The target is the GST C-terminal domain-containing protein from Rotaria sordida.

Target sequence: MGTTPQEEALVMMLCEEAHDVRAKFRALCNKPNGGSDAEKNEFLATVLGVFFKQLDALLSKQNRKFAVSDEPTVADFLLYEYIDYCLSFDDEHKLLEQYPNVQQLLQQIQELPELKEYIATTHAQVPINIKSAKFGATVIKQK

Starting antibody Fv, numbered sequentially along each chain: VH: EVQLVESGGGLVQPGGSLRLSCAASGFFSHSGSDHWVRQAPGKGLEWVASIRSLSGKTYYADSVKGRFTISADTSKNTAYLQMNSLRAEDTAVYYCARRTVPAYFAYWGQGTLVTVSS VL: DIQMTQSPSSLSASVGDRVTITCRASQSISNELAWYQQKPGKAPKLLIYSASNLQSGVPSRFSGSRSGTDFTLTISSLQPEDFATYYCQQIYNRPPTFGQGTKVEIK

Structure prediction before any mutation:
Amino acid sequence: MGTTPQEEALVMMLCEEAHDVRAKFRALCNKPNGGSDAEKNEFLATVLGVFFKQLDALLSKQNRKFAVSDEPTVADFLLYEYIDYCLSFDDEHKLLEQYPNVQQLLQQIQELPELKEYIATTHAQVPINIKSAKFGATVIKQK
Amino acid sequence: EVQLVESGGGLVQPGGSLRLSCAASGFFSHSGSDHWVRQAPGKGLEWVASIRSLSGKTYYADSVKGRFTISADTSKNTAYLQMNSLRAEDTAVYYCARRTVPAYFAYWGQGTLVTVSS
Amino acid sequence: DIQMTQSPSSLSASVGDRVTITCRASQSISNELAWYQQKPGKAPKLLIYSASNLQSGVPSRFSGSRSGTDFTLTISSLQPEDFATYYCQQIYNRPPTFGQGTKVEIK
Repeated sequence: MGTTPQEEALVMMLCEEAHDVRAKFRALCNKPNGGSDAEKNEFLATVLGVFFKQLDALLSKQNRKFAVSDEPTVADFLLYEYIDYCLSFDDEHKLLEQYPNVQQLLQQIQELPELKEYIATTHAQVPINIKSAKFGATVIKQK
Repeated sequence: EVQLVESGGGLVQPGGSLRLSCAASGFFSHSGSDHWVRQAPGKGLEWVASIRSLSGKTYYADSVKGRFTISADTSKNTAYLQMNSLRAEDTAVYYCARRTVPAYFAYWGQGTLVTVSS
Repeated sequence: DIQMTQSPSSLSASVGDRVTITCRASQSISNELAWYQQKPGKAPKLLIYSASNLQSGVPSRFSGSRSGTDFTLTISSLQPEDFATYYCQQIYNRPPTFGQGTKVEIK
């Protein structure tokens, strides 16, 4: 969480937005065929693209190292984790390349040693895709 | 700190085999891919092969197709390049690189030398 | 396969010079081009991503630009540590191909 009421509210808002995007991604991945190319492209253009545009604009307005603060918060780790899964559809990352502030944020978070620990303690062993999904079915085990 | 470490290079005769490994630490990515890029002595960079981390899909340069096999063990955070039927023109420094978020080769190992010579 | 043609193949320059290196793609690749620096015996280092975005920790004297399928890496004031070989790479389609390289040498 952030250290001020305003930072705490922003953390909660970003976590809720990340959760909403992940929920739509998961629903698409759980379809019998893992979603068609057309459905994946629709998700990229609408759900993820709108989210990236809003997030990039938010990040461009602030002079902070991370999304909420100069120190990482849970919002940063959720953003990285959920966007990373969604980018499984962005082959060659053609959508992400349009949003330089999002790219920079993800790169900074990716390099944090705390990220590995966060994933291991909060999301380990729970696949974003089930075995019947065609995309991202492999489970990464960290224990 | 993010690190990639290659191993398994060495001297081998034409027609021989070697298996390269790329162990990663400090990485976590579901959207990522592991890549091998080689550089013959005095020459430029040549992409060799890649594997997508979660799907396991593999891709090869035409120059190595049918002879090289890329694989990964995600539980060990390690990628492998099995090189068979080696030829003199396969002599190169072999780098592993990761394409993660963002989708660029920001992370490279220091390389492992493969020499194919009689 | 998308071919990336770099020019020049080599150049000589003095410290303080403005240096430009050009890379042309054989087809449209949008902004999906990276520039790398490589010093002898070392792995390549990412300088520029998405044609014009500076990688973290890279000095601001480096910049990249795009005009159609032509991409340019510029070093505004060459420093002693900038003598190296530079590669472009497209990531638009597989295989992710590299240019042939440009060696920047001391005049």

All structures and outcomes here come from computational prediction, and none has been measured in an experiment.

## Candidate 1: H:Phe28→Met

The interaction made by the H:Phe28→Met variant is predicted to lose strength against the incumbent, which for now is the starting design. H:Phe28, in CDR-H1, rests against Ile140 (H: and L: mark the binder's heavy and light chains, and target residues have no prefix). The methionine variant cannot be placed reliably on the target, so its contacts are unknown. A flexible chain may be a poor substitute for the rigid ring in this setting.

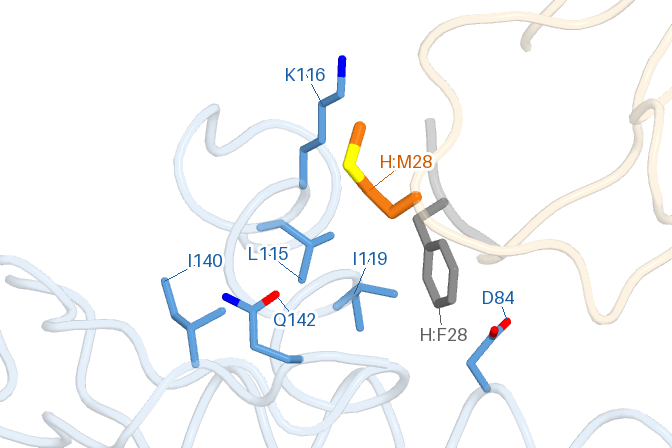
H:Phe28→Met near target Asp84, Ile119 and Ile140, with the old side chain in gray, the new one in orange and the target's residues in blue. The close-ups each come from a single predicted structure, whose polar contacts are dashed; the text counts only contacts that most of the models share.

## Candidate 2: H:Leu54→Trp

With H:Leu54→Trp, the binder is expected to hold the target more loosely than the incumbent does. This CDR-H2 leucine also lies against Ile140. Tryptophan is hydrophobic too, but much larger, and the variant has no dependable binding pose. Crowding is a plausible cause, though no contact confirms it. Leucine stays.

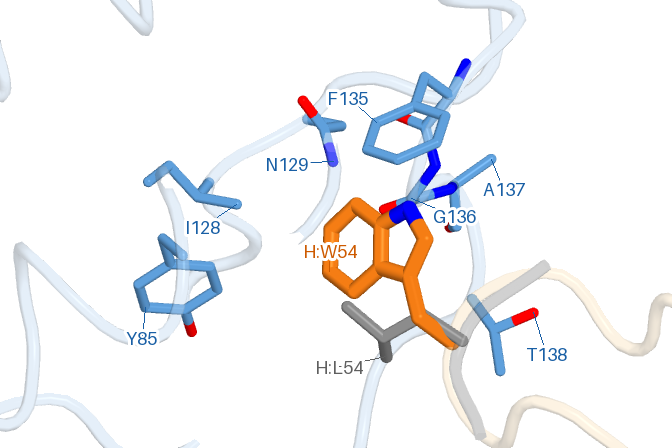
H:Leu54→Trp laid onto the incumbent's pose, with target Tyr85, Ile128, Asn129 and Phe135.

## Candidate 3: H:Phe28→Leu

The predicted effect of H:Phe28→Leu is to weaken binding, so the incumbent stands. The ring that meets Ile140 gives way to a branched aliphatic group, and the position of the binder again becomes uncertain. Taken with the methionine result, this suggests that hydrophobicity alone does not replace phenylalanine in the starting design.

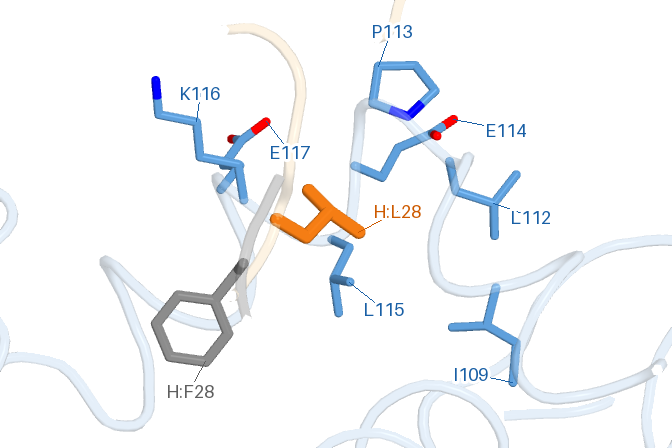
H:Phe28→Leu laid onto the incumbent's pose, with target Ile109, Leu112, Leu115 and Lys116.

## Candidate 4: H:Arg99→Met and L:Asn31→Val

The computed verdict on H:Arg99→Met with L:Asn31→Val is worse binding, and neither is kept. In the incumbent, H:Arg99 of CDR-H3 forms a salt bridge with Glu92 and a hydrogen bond to its backbone, while L:Asn31 of CDR-L1 has no lasting target contact. The variant yields no trustworthy pose. Methionine cannot reproduce those polar interactions, making the arginine the likelier loss, but the paired mutations cannot be judged separately.

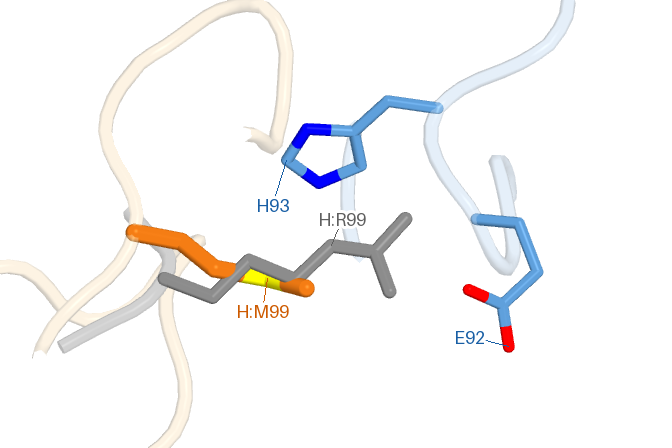
H:Arg99→Met laid onto the incumbent's pose, beside target Glu92 and His93.

## Candidate 5: H:Pro102→Tyr

The modelled interaction of the H:Pro102→Tyr variant gains a great deal of strength, and this candidate becomes the incumbent. Proline at this CDR-H3 position touches Gln107, whereas tyrosine lies against both Gln103 and Gln107. These glutamines are a helical turn apart, and a broad aromatic ring probably covers them better than compact proline can.

Nearby contacts adjust. H:Arg99 gives up its Glu92 salt bridge for packing and a hydrogen bond with His93, and H:Arg52 gains a hydrogen bond to the Asp91 backbone. H:Val101 loses its Leu87 contact and its backbone hydrogen bond to Gln110. Removing proline's backbone constraint may therefore contribute as well.

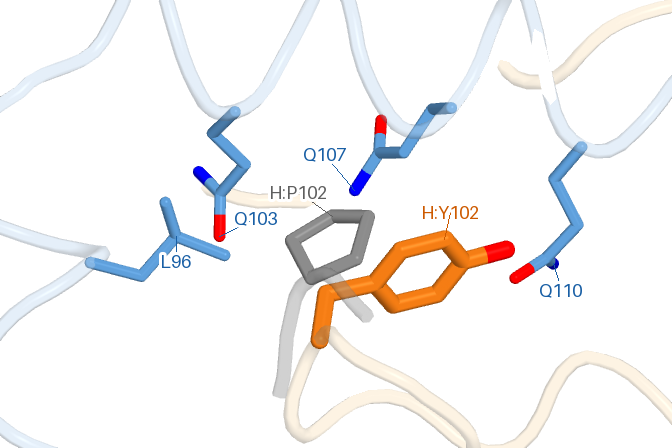
H:Pro102→Tyr with target Leu96, Gln103, Gln107 and Gln110.

## Candidate 6: H:Arg99→Gly and H:Tyr102→Gln

Carrying H:Arg99→Gly and H:Tyr102→Gln, the design is predicted to bind far more loosely than the incumbent, and it is dropped. The mutations remove the arginine that packs and hydrogen-bonds with His93 and the ring that spans Gln103 and Gln107. No reliable pose shows what replaces them. Lost packing and a more flexible CDR-H3 are reasonable explanations, although each mutation's share is unknown.

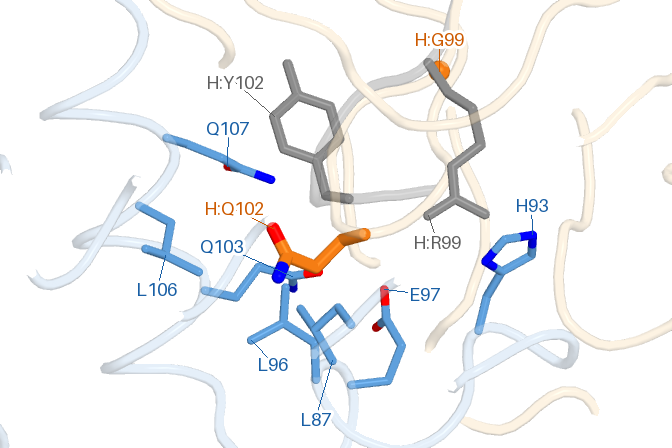
H:Tyr102→Gln and H:Arg99→Gly laid onto the incumbent's pose, with target His93, Gln103, Leu106 and Gln107.

## Candidate 7: L:Asn53→Leu

What L:Asn53→Leu does to predicted binding is strengthen it, and it joins H:Tyr102 in the incumbent. The CDR-L2 asparagine makes no consistent contact, but leucine settles against Pro100 and Gln104. A nonpolar side chain suits the proline ring and the methylene groups of glutamine, so the gain probably comes from extending the packed surface along this helix.

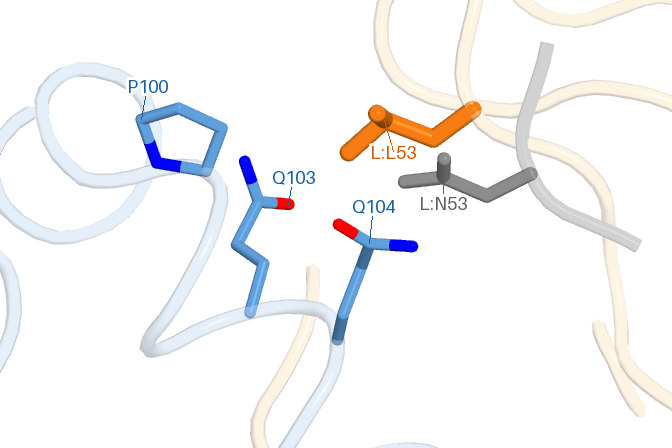
L:Asn53→Leu with target Pro100, Gln103 and Gln104.

## Candidate 8: H:Ser29→Gly

For H:Ser29→Gly, the verdict is poorer predicted binding, and serine is retained. In CDR-H1, H:Ser29 hydrogen-bonds to Asp84, which glycine only grazes. At Gln110, H:Phe27 trades packing for a backbone hydrogen bond, and H:Tyr107 loses its hydrogen bond. The simplest inference is that the Asp84 carboxylate benefits from the serine hydroxyl, though added loop flexibility could also cost something.

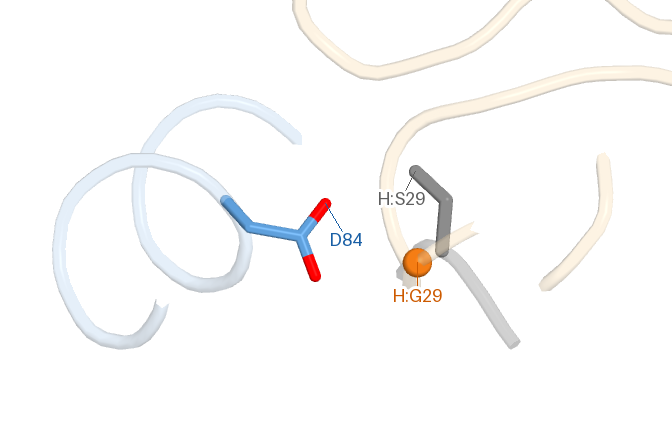
H:Ser29→Gly beside target Asp84.

## Candidate 9: L:Ile91→His

The L:Ile91→His variant makes a weaker computed interaction than the incumbent and is set aside. Isoleucine and histidine alike make only glancing contact with Glu97 from this CDR-L3 position. Elsewhere, H:Leu54 picks up packing with Phe135, and L:Gln55 a hydrogen bond to Gln107. These contacts do not explain the decline.

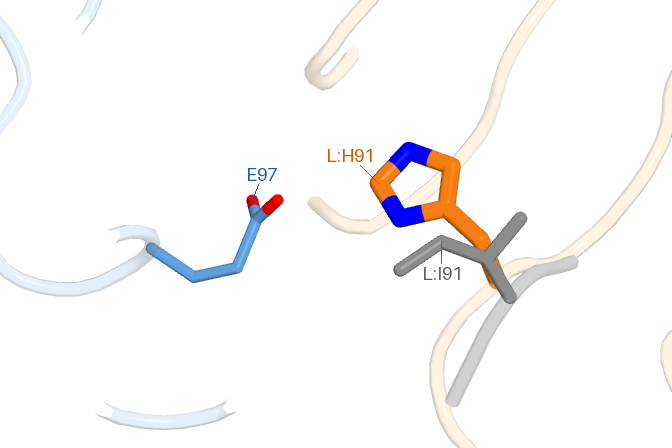
L:Ile91→His beside target Glu97.

## Candidate 10: H:Ser31→Ala and L:Arg94→Asn

With H:Ser31→Ala and L:Arg94→Asn, binding is expected to be much looser, so the incumbent is unchanged. In CDR-H1, alanine preserves the backbone hydrogen bond to Asp84 and the packing against Asp84 and Leu87, but lacks serine's side-chain hydrogen bond to Asp84. In CDR-L3, L:Arg94 forms salt bridges with Asp91 and Glu92 and hydrogen-bonds to the Asp91 backbone. The shorter, neutral asparagine holds no stable contact.

H:Tyr59 also loses its hydrogen bond to Asp91, and H:Tyr104 its hold on Glu97. New contacts from H:Arg52 to Asp91 and L:Ser30 to Glu97 evidently do not compensate. Both mutations take partners away from acidic target residues, and either could account for much of the loss.

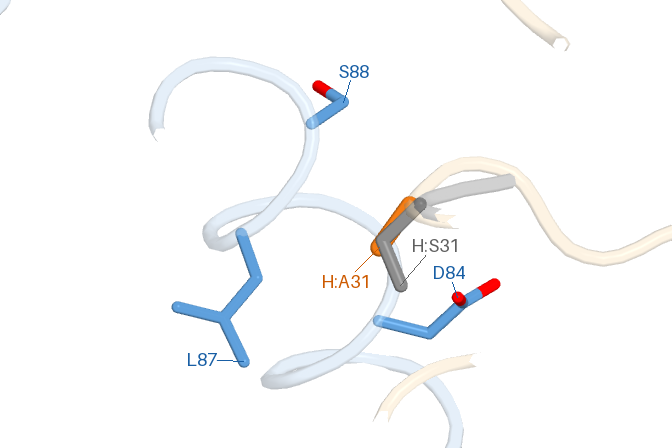
H:Ser31→Ala with target Asp84, Leu87 and Ser88.

## Candidate 11: H:His30→Asp

The effect of H:His30→Asp is to weaken modelled binding sharply, and histidine stays. This CDR-H1 residue lies against Asp84 and Tyr85 and hydrogen-bonds to Tyr85. Aspartate retains the backbone hydrogen bond to Asp84 and packing with Tyr85, but loses the Tyr85 hydrogen bond and brings a negative charge close to Asp84.

The binder shifts, plausibly through charge repulsion. H:Val101 loses packing with Tyr80 and Asp84, as does H:Thr100 with Gln110. The new pose gains a salt bridge from H:Lys57 to Asp91 and a hydrogen bond from H:Tyr102 to Tyr80, apparently too little in return.

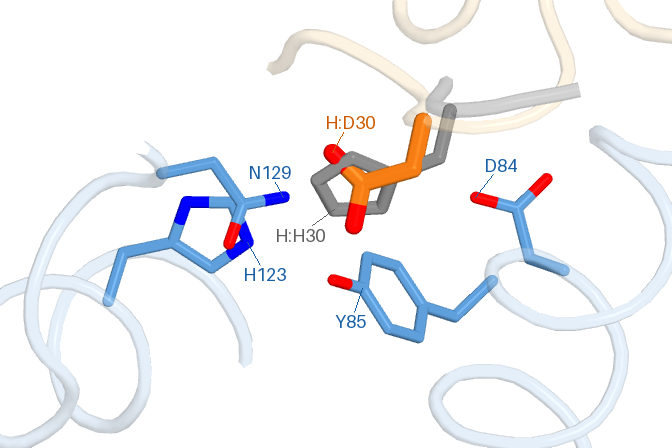
H:His30→Asp with target Asp84, Tyr85, His123 and Asn129.

## Candidate 12: H:Ser29→Tyr

The verdict on H:Ser29→Tyr is a decline in predicted binding, and the incumbent remains. Tyrosine reaches Tyr80 and Gln110 but gives up serine's hydrogen bond to Asp84. H:Phe27 no longer rests on Gln110 and H:His30 loses its Tyr85 hydrogen bond, while H:Arg52 gains a hydrogen bond to His93 and H:Tyr102 contacts Gln110. Since both glycine and tyrosine fare worse, this position appears to favor a small donor placed to meet Asp84.

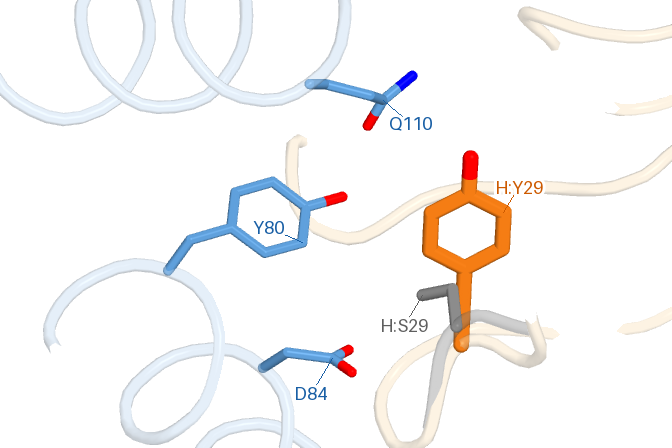
H:Ser29→Tyr with target Tyr80, Asp84 and Gln110.

## Candidate 13: H:Phe28→Glu and H:Leu54→Ser

The variant with H:Phe28→Glu and H:Leu54→Ser keeps roughly the incumbent's predicted strength and is not adopted. By now H:Phe28 only brushes Asp84, Ile119 and His123, and H:Leu54 only brushes Ser88 and Ile140. Glutamate finds no persistent partner, while serine sits against Ser88 and hydrogen-bonds to its backbone. H:Arg52 moves a hydrogen bond from the backbone of Asp91 to that of Ser88 and gains packing with Asp91.

Earlier mutations at these positions hurt the starting design. The two residues may matter less now that their contacts are marginal, or a gain from serine may offset a cost from glutamate.

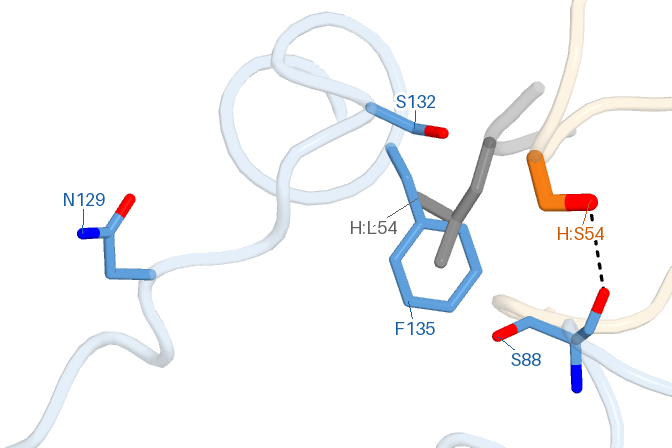
H:Leu54→Ser with target Ser88, Asn129, Ser132 and Phe135.

## Candidate 14: H:Ala103→Gly and L:Glu32→Met

With H:Ala103→Gly and L:Glu32→Met, the design is predicted to bind more tightly and becomes the incumbent. L:Glu32, in CDR-L1, forms a salt bridge with Lys94 but also sits near the like charge of Glu97. Methionine lies against both without carrying a charge. In CDR-H3, glycine reduces alanine's packing with His93 to a faint contact.

The pose shifts, adding hydrogen bonds to Gln107 from L:Tyr49 and the L:Ser56 backbone, along with packing between H:Arg52 and Asp91. H:Thr100 lets go of Gln110, and L:Arg94 loses its Glu92 salt bridge. Relief of repulsion at Glu97 is an attractive explanation, but glycine may also help the loop resettle, and neither mutation is tested alone.

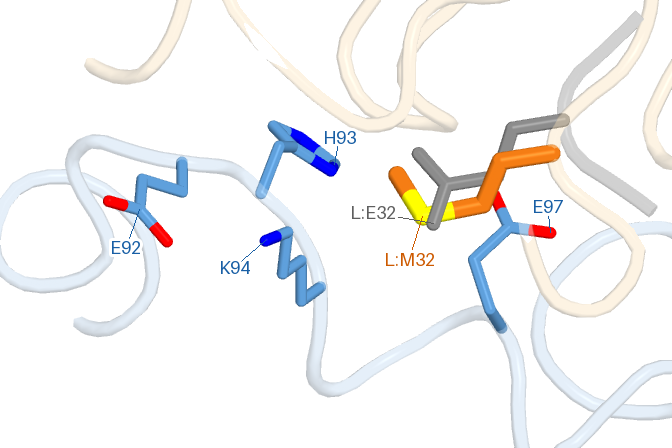
L:Glu32→Met with target Glu92, His93, Lys94 and Glu97.

## Candidate 15: L:Tyr49→Trp

L:Tyr49→Trp leaves computed binding about as it is, so tyrosine is kept. This framework residue packs and hydrogen-bonds with Gln107. Tryptophan spreads across Gln103, Gln104 and Gln107 without that hydrogen bond, while L:Leu53 loses its Gln103 contact and the L:Ser56 backbone its bond to Gln107. In exchange, H:Arg52 bonds to the Asp90 backbone, the H:Tyr102 backbone bonds to Gln103, and L:Arg94 regains its Glu92 salt bridge. The gains and losses seem to cancel.

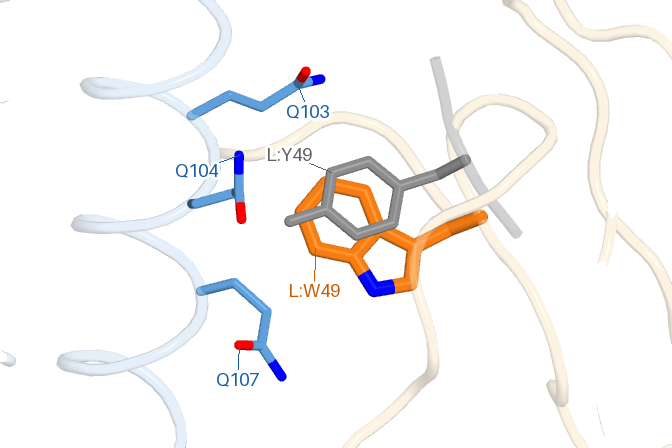
L:Tyr49→Trp with target Gln103, Gln104 and Gln107.

## The resulting design

Candidate 14 is the best design overall, carrying H:Pro102→Tyr, H:Ala103→Gly, L:Glu32→Met and L:Asn53→Leu. It is predicted to bind far better than the starting design, and its interface is modelled with confidence.

Final sequence: VH: EVQLVESGGGLVQPGGSLRLSCAASGFFSHSGSDHWVRQAPGKGLEWVASIRSLSGKTYYADSVKGRFTISADTSKNTAYLQMNSLRAEDTAVYYCARRTVYGYFAYWGQGTLVTVSS VL: DIQMTQSPSSLSASVGDRVTITCRASQSISNMLAWYQQKPGKAPKLLIYSASLLQSGVPSRFSGSRSGTDFTLTISSLQPEDFATYYCQQIYNRPPTFGQGTKVEIK

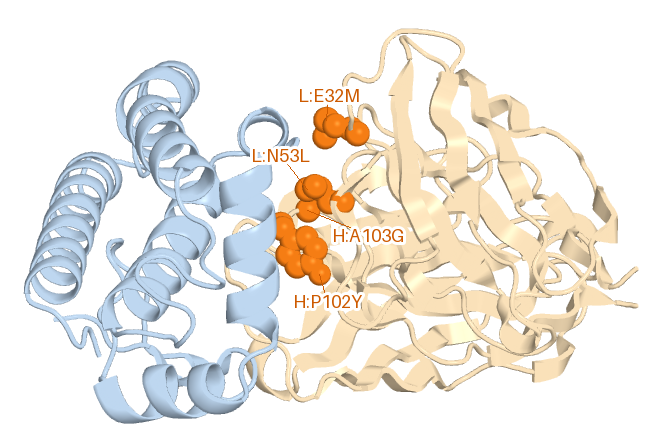
The whole final complex, with the target in pale blue, the binder in pale orange and the side chains that differ from the start as orange spheres.

## What the predictions favor

Around Asp84 and Tyr85, the predictions favor hydrogen-bonding side chains in CDR-H1: a small donor at H:Ser29, histidine at H:His30, and probably the hydroxyl of H:Ser31. The target loop from Asp91 to His93 appears to suit long, basic partners, with H:Arg52 and L:Arg94 pairing with Asp91 and H:Arg99 lying against His93. The outcomes supporting H:Ser31, H:Arg99 and L:Arg94 all come from paired mutations.

Along the helix from Pro100 to Gln107, they favor aromatic and nonpolar packing. H:Tyr102 gives the largest predicted gain and L:Leu53 adds to it, while H:Val101 fits against Tyr80, Asp84 and Leu106. Between Lys94 and Glu97, uncharged L:Met32 is preferred to glutamate, at least alongside H:Gly103.

The predictions argue against placing an acidic side chain beside Asp84, removing the H:Ser29 side chain or making it bulky, and stripping arginines from around the acidic loop. Size alone offers no predicted advantage, since tryptophan is worse than H:Leu54 and no better than L:Tyr49.